# Mutating a nanobody against a glutaredoxin domain-containing protein

The target is a glutaredoxin domain-containing protein from the Microgenomates group.

Target sequence: MVTIYQGEWCPYCKHVRDWIAENLNDIPLVFISVPHDRSERIKLKEISGQVFVPTLIDEETKTIIPDDDDKIIEYLSKKFRDKSPESRDKEFKEGDSRSIT

Starting nanobody, numbered sequentially along the chain: QVQLQESGGGLVQAGGSLRLSCAASGTIDDIVEMGWYRQAPGKERELVAGILSSDYTRYADSVKSRFTISRDNAKNTVYLQMNSLKPEDTAVYYCAARRFLSPGFDYWGQGTQVTVSS

Modelled complex:
């Protein structure tokens, strides 16, 4: 389960959402909208130790990436683009010169 | 069980520097954050700095720009570089570790004294 704490008004959050819309299909992700008031982001502070967004949490890998849209995008790309069924199919060897990513 | 061993405390003049170390051992797979708390006599314990397994760092406002937390993944060791020390930094410094999704720090070291003289 991958969860992204975010706000609709936040341009860094929009960067993550736009990248997802353009690059990932059929990948279930959970988005949690945070209050505007940072002091009211109780759950986010408990689990990540901070209140800024976007923040990614991956329960499978026990990963927390706070407050860095570029790192979040890089993580999502490695987890879902590099391991997608289509990407894996392109990486299967038919001869000696191919590699597995 | 996780064991935390601090080192590097001591007496230093104001304006000086110290580097604290904390080595973690035991069942550390579930640790998502390591950090430093401090407690002066008669005061509540306060977070000084923390570092997540993703290398995200956080600092108390009172130490930001003066203290730097870092990690050596190969040694499971966290460091606190303390520069421009002030008498107000005098405290027992505790290493602490937090499990994934825990609301607080679950494991604690015995503490190391830092004393900053004017």
């Amino acid at each position: 389960m991958v969860t992204i704490y975010q706000g609709e008004w936040c341009p860094y959050c929009k960067h993550v959402r736009d990248w997802i819309a353009e690059n990932l299909n059929d990948i279930p992700l959970v988005f949690i909208s945070v209050p505007h008031d940072r002091s009211e982001r109780i759950k986010l502070k408990e689990i990540s130790g901070q209140v800024f967004v976007p923040t990614l949490i991956d329960e499978e890998t026990k990963t927390i990436i706070p407050d860095d849209d570029d790192k979040i995008i890089e993580y999502l790309s490695k987890k879902f683009r590099d391991k997608s069924p289509e990407s894996r199919d392109k990486e299967f060897k038919e001869g000696d010169s191919r590699s597995i990513t | 069980q996780v064991q935390l061993q601090e080192s590097g405390g001591g007496l230093v003049q104001a304006g000086g520097s110290l580097r604290l170390s904390c080595a973690a051992s035991g069942t550390i797979d579930d640790i998502v954050e390591m950090g430093w708390y401090r407690q002066a006599p008669g005061k509540e314990r306060e977070l000084v700095a923390g570092i997540l397994s993703s290398d995200y760092t956080r600092y108390a406002d009172s130490v930001k720009s003066r203290f730097t937390i870092s990690r050596d993944n190969a040694k499971n060791t966290v460091y606190l570089q303390m520069n421009s020390l002030k008498p107000e930094d005098t405290a027992v410094y505790y290493c602490a570790a937090r499990r994934f999704l825990s609301p607080g720090f679950d494991y604690w070291g015995q503490g190391t004294q830092v004393t900053v003289s004017s």

All structures and binding outcomes here are computed predictions, with no experiment behind them.

## Trial 1: V32T/S54N

With V32T/S54N in place, predicted binding falls relative to the parent, the best design so far and at this point the starting sequence. In the parent, V32 in CDR1 rests against target I64, and S54 in CDR2 hydrogen-bonds to that residue's backbone. The variant cannot be placed reliably on the target. Threonine adds polarity and asparagine adds length, but their effects cannot be separated, and both are dropped.

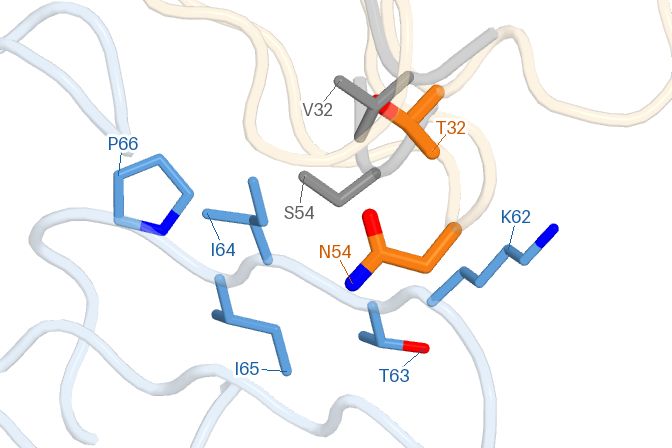
V32T/S54N near target K62 through P66, with old side chains in gray, new ones in orange and target residues in blue. Dashes in these pictures mark polar contacts in a single prediction; the discussion ignores those that don't recur across predictions.

## Trial 2: R98V/F100L

The predicted effect of R98V/F100L is strongly unfavorable for binding, so the parent stays. In its CDR3, R98 hydrogen-bonds to the backbone of target I47, while F100 lies against target I57, E59, K62, T63 and I64. The variant has no dependable pose. Valine cannot make that side-chain bond and leucine offers less surface than phenylalanine, so either could contribute.

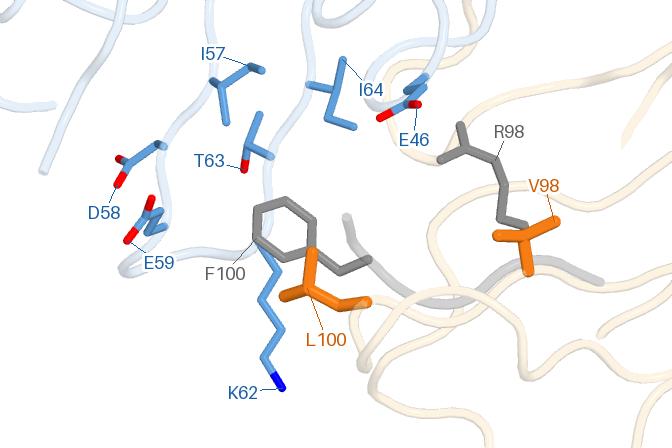
R98V/F100L laid onto the parent's pose, near target E46, I57, K62 and I64.

## Trial 3: I28T

As for I28T, the variant is predicted to bind about as well as the parent and is not carried forward. Neither isoleucine nor threonine at this CDR1 position touches the target consistently, which probably explains why the added polarity matters so little.

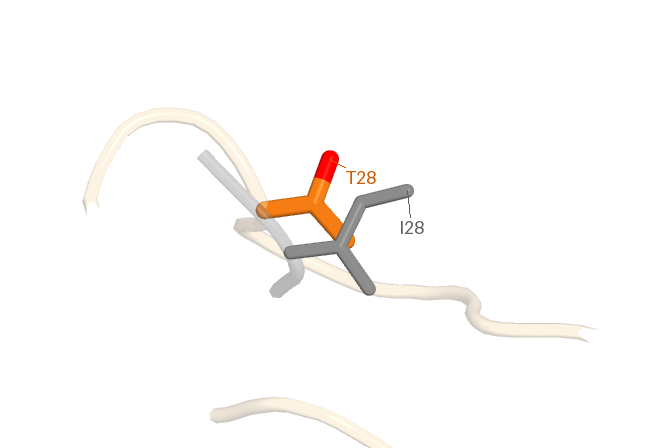
I28T, with no target residue near enough to draw.

## Trial 4: S54L

The S54L variant's modelled binding is on par with the parent's. The hydrogen bond to the backbone of target I64 disappears, and leucine instead leans on target T63 and I65. Nearby, binder Y56 leaves target Q50, contacts target I65 and K71, and hydrogen-bonds to target D68. The gains and losses appear to cancel, and the parent keeps S54.

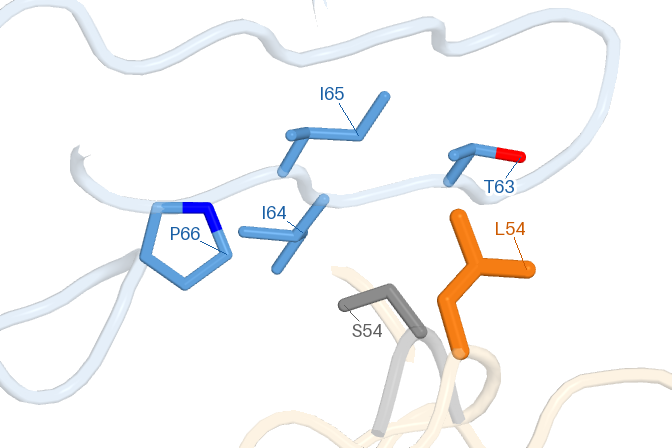
S54L beside target T63, I64, I65 and P66.

## Trial 5: F100R

Computationally, the binder carrying F100R binds far less well than the parent and is set aside. No convincing arrangement replaces the phenylalanine's contacts. Target E59 might look like a partner for arginine, but the same patch includes target I57 and I64, which probably suit a flat, nonpolar ring better than a flexible, charged chain.

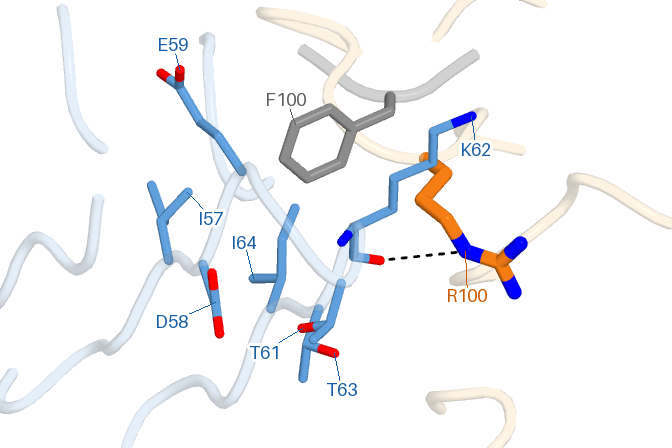
F100R among target I57, D58, E59, K62 and I64.

## Trial 6: F100Y

What happens to predicted binding with F100Y is that it drops sharply, so F100 stays. Tyrosine keeps the ring that contacts target I57 and I64 and adds only a hydroxyl, yet the pose becomes uncertain. The site may lack room for that group, or may bury it without a hydrogen-bond partner. Even a conservative mutation can be costly at a closely packed position.

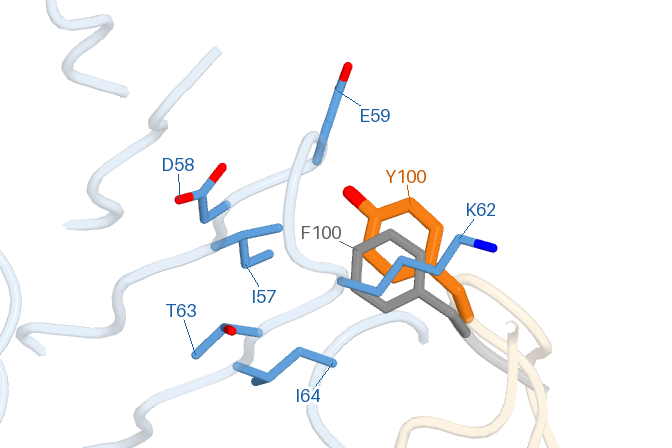
F100Y among target I57, E59, K62, T63 and I64.

## Trial 7: R58T

With R58T in place, expected binding falls, and the mutation is discarded. The parent's R58, in CDR2, lies against target G49 and hydrogen-bonds to its backbone, whereas the variant's placement is unresolved. Glycine leaves its backbone accessible, but threonine is probably too short to reach it from here.

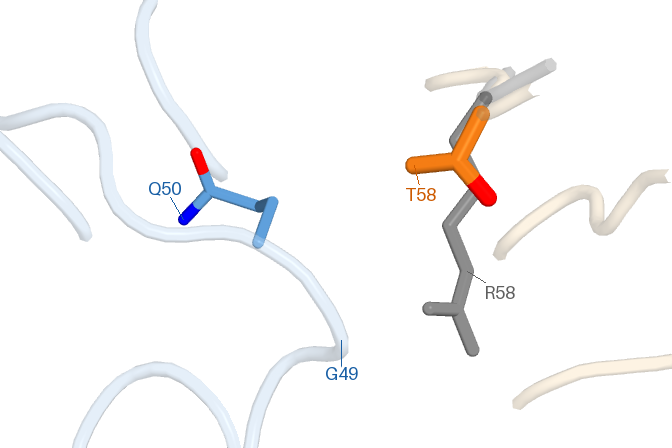
R58T beside target G49 and Q50.

## Trial 8: L52K

For L52K, the computed effect on binding is very unfavorable, and the parent is unchanged. Its L52, in CDR2, sits against the nonpolar side chains of target I64 and P66. The variant gives no trustworthy pose to inspect, but a likely explanation is the cost of taking lysine's charge out of water and placing it on that surface.

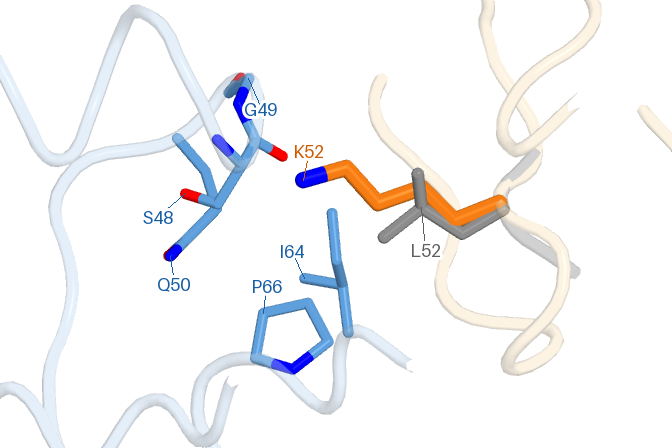
L52K laid onto the parent's pose, near target S48, Q50, I64 and P66.

## Trial 9: V32L/R98Y

As for V32L/R98Y, this binder is predicted to hold the target much more loosely, and neither mutation is kept. The parent's V32 touches target I64 and its R98 bonds to the backbone of target I47, but the new contacts cannot be assigned. Leucine may crowd the interface, or tyrosine may fit poorly where the flexible arginine lies. The paired change does not say which.

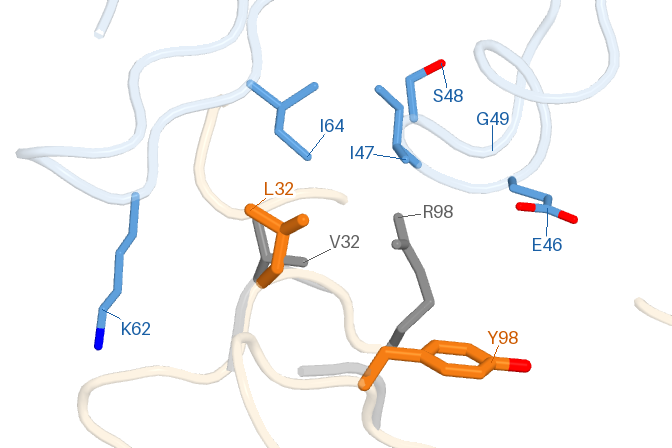
V32L/R98Y laid onto the parent's pose, near target E46 through G49, K62 and I64.

## Trial 10: S53R/Y56R

The S53R/Y56R variant's modelled binding is far weaker than that of the parent, which stays. In the parent's CDR2, S53 only grazes target K62, while Y56 rests on target Q50 and P66. No clear pose emerges for the variant. Binder R53 could be repelled by the target lysine, and binder R56 gives up an aromatic face.

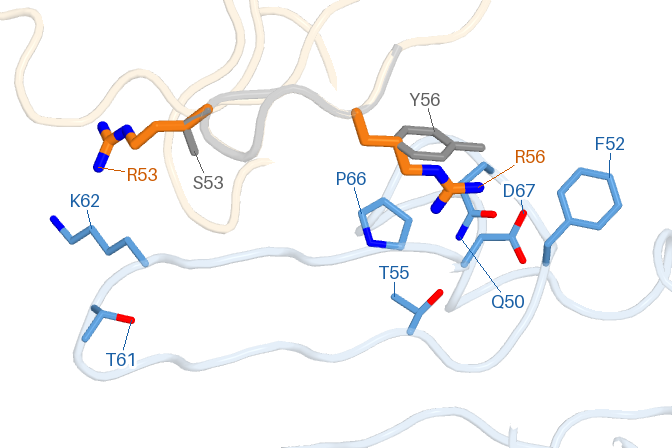
S53R/Y56R laid onto the parent's pose, near target Q50, K62, P66 and D67.

## Trial 11: Y56R

Computationally, the binder carrying Y56R alone binds much less well than the parent and is dropped. Its placement is again uncertain, so this mutation is enough to cause a large loss without S53R. Aromatic rings often stack well on proline, and arginine probably cannot reproduce the tyrosine's fit against target P66 and Q50.

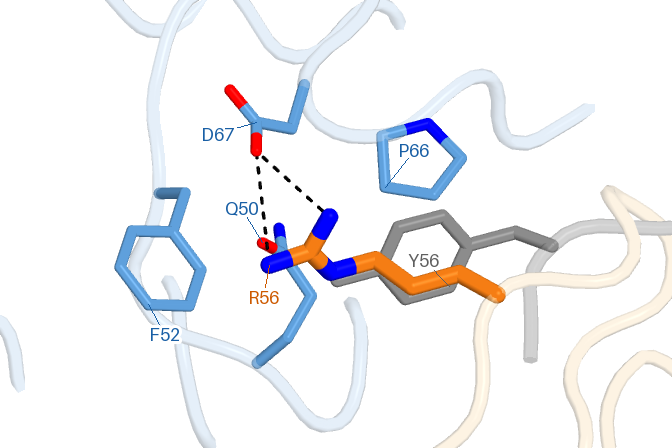
Y56R beside target Q50, F52, P66 and D67.

## Trial 12: P103H

What happens to predicted binding with P103H is that it goes down, leaving the parent in place. Binder P103, in CDR3, touches target E46, while the histidine variant has no reliable pose. Histidine's ring may fit awkwardly here, but the contacts do not establish a cause.

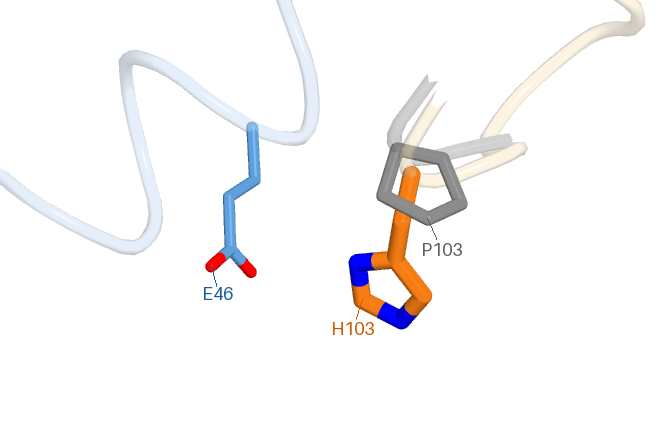
P103H beside target E46.

## Trial 13: Y56W/P103K

With Y56W/P103K in place, predicted binding rises, and this variant becomes the parent. The partners are unchanged: binder W56 lies on target Q50 and P66, and binder K103 lies against target E46. Tryptophan's larger ring may cover the same patch more fully. Lysine may complement the glutamate's charge, although no salt bridge is modelled. This trial alone cannot divide the credit.

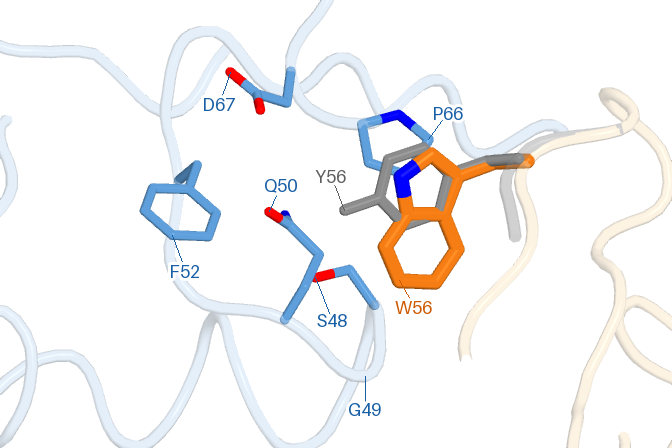
Y56W beside target Q50, F52, P66 and D67.

## Trial 14: W56Y

The predicted effect of the reversion W56Y is unfavorable for binding. Either ring contacts target Q50 and P66, but with binder K103 held constant, the comparison isolates an advantage for tryptophan, plausibly its broader surface. Whether K103 also helps remains open. The parent retains both W56 and K103.

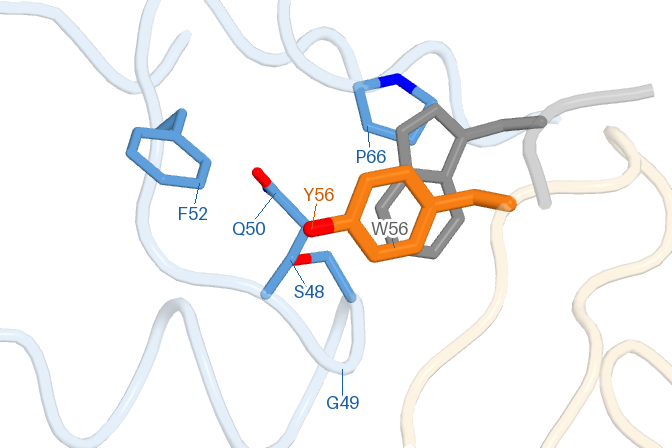
W56Y beside target Q50, F52 and P66.

## Trial 15: S53Y/R98A

As for S53Y/R98A, the variant is expected to bind far more loosely than the parent and is not kept. Alanine removes the side chain that bonds to the backbone of target I47, and tyrosine adds bulk where serine only brushes target K62. With two mutations and no credible pose, neither can be singled out.

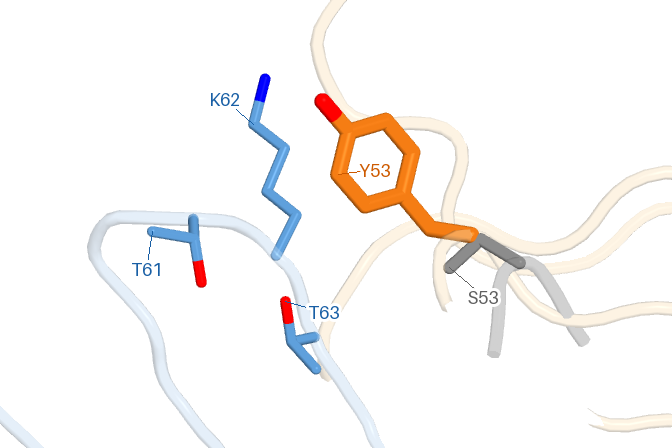
S53Y beside target T61, K62 and T63.

## Trial 16: L52Y

The L52Y variant's modelled binding is far stronger than the parent's, and the mutation is kept. Where leucine touches target I64 and P66, tyrosine retains the P66 contact and hydrogen-bonds to the backbone of target S48. Binder W56 also gains contact with target F52 and D67, including a hydrogen bond to D67.

In exchange, binder D30 loses its salt bridge to target K62, and binder S54 and R98 lose their hydrogen bonds to the backbones of target I64 and I47, respectively. The interface appears to settle differently around CDR2, with gains that outweigh these losses. Unlike lysine, tyrosine offers a nonpolar ring and an uncharged polar tip, which may suit a site bordered by both proline and accessible backbone.

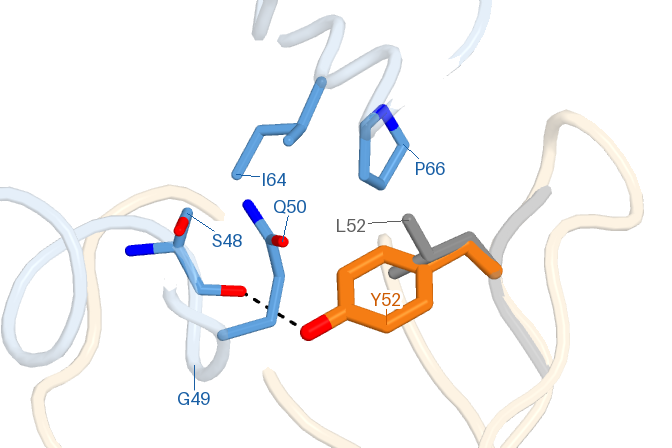
L52Y near target S48, Q50, I64 and P66, with the old binder laid onto the new pose.

## The resulting design

The best design overall carries L52Y/Y56W/P103K. It is predicted to bind far better than the starting nanobody, although confidence in its modelled interface is only moderate.

Final sequence: QVQLQESGGGLVQAGGSLRLSCAASGTIDDIVEMGWYRQAPGKERELVAGIYSSDWTRYADSVKSRFTISRDNAKNTVYLQMNSLKPEDTAVYYCAARRFLSKGFDYWGQGTQVTVSS

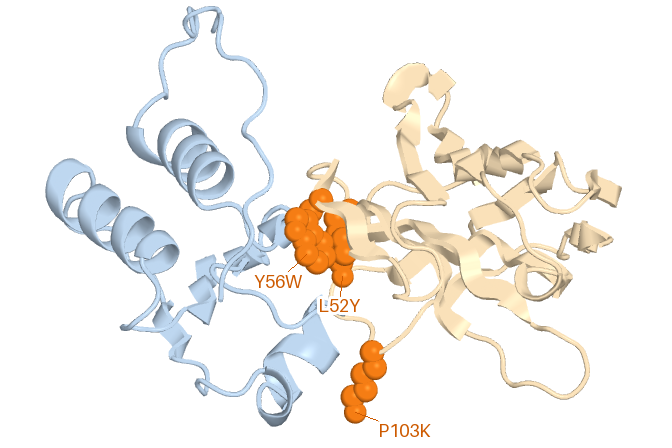
The whole final complex, with the target in pale blue, the binder in pale orange and the L52Y/Y56W/P103K side chains as orange spheres.

## What this target wants from a binder

The predictions favor aromatic side chains on two target patches. Around target P66, they favor tyrosine at binder position 52 and tryptophan at 56, each combining ring contact with a hydrogen bond. On the strands bearing target I57 and I64, they favor phenylalanine at binder position 100. Avoid positive charge at these three positions, as in L52K, Y56R and F100R, and avoid even tyrosine's extra hydroxyl at 100.

Around that core, the predictions favor binder R58, long enough to reach the backbone of target G49. Lysine at binder position 103 is compatible with target E46, whereas histidine is unfavorable. Keeping binder V32 and R98 is prudent, since every variant changing them fares worse, but neither is tested alone and R98's hydrogen bond is absent from the final model. Binder positions 28 and 54 tolerate threonine and leucine, respectively, in the starting design, with no predicted gain.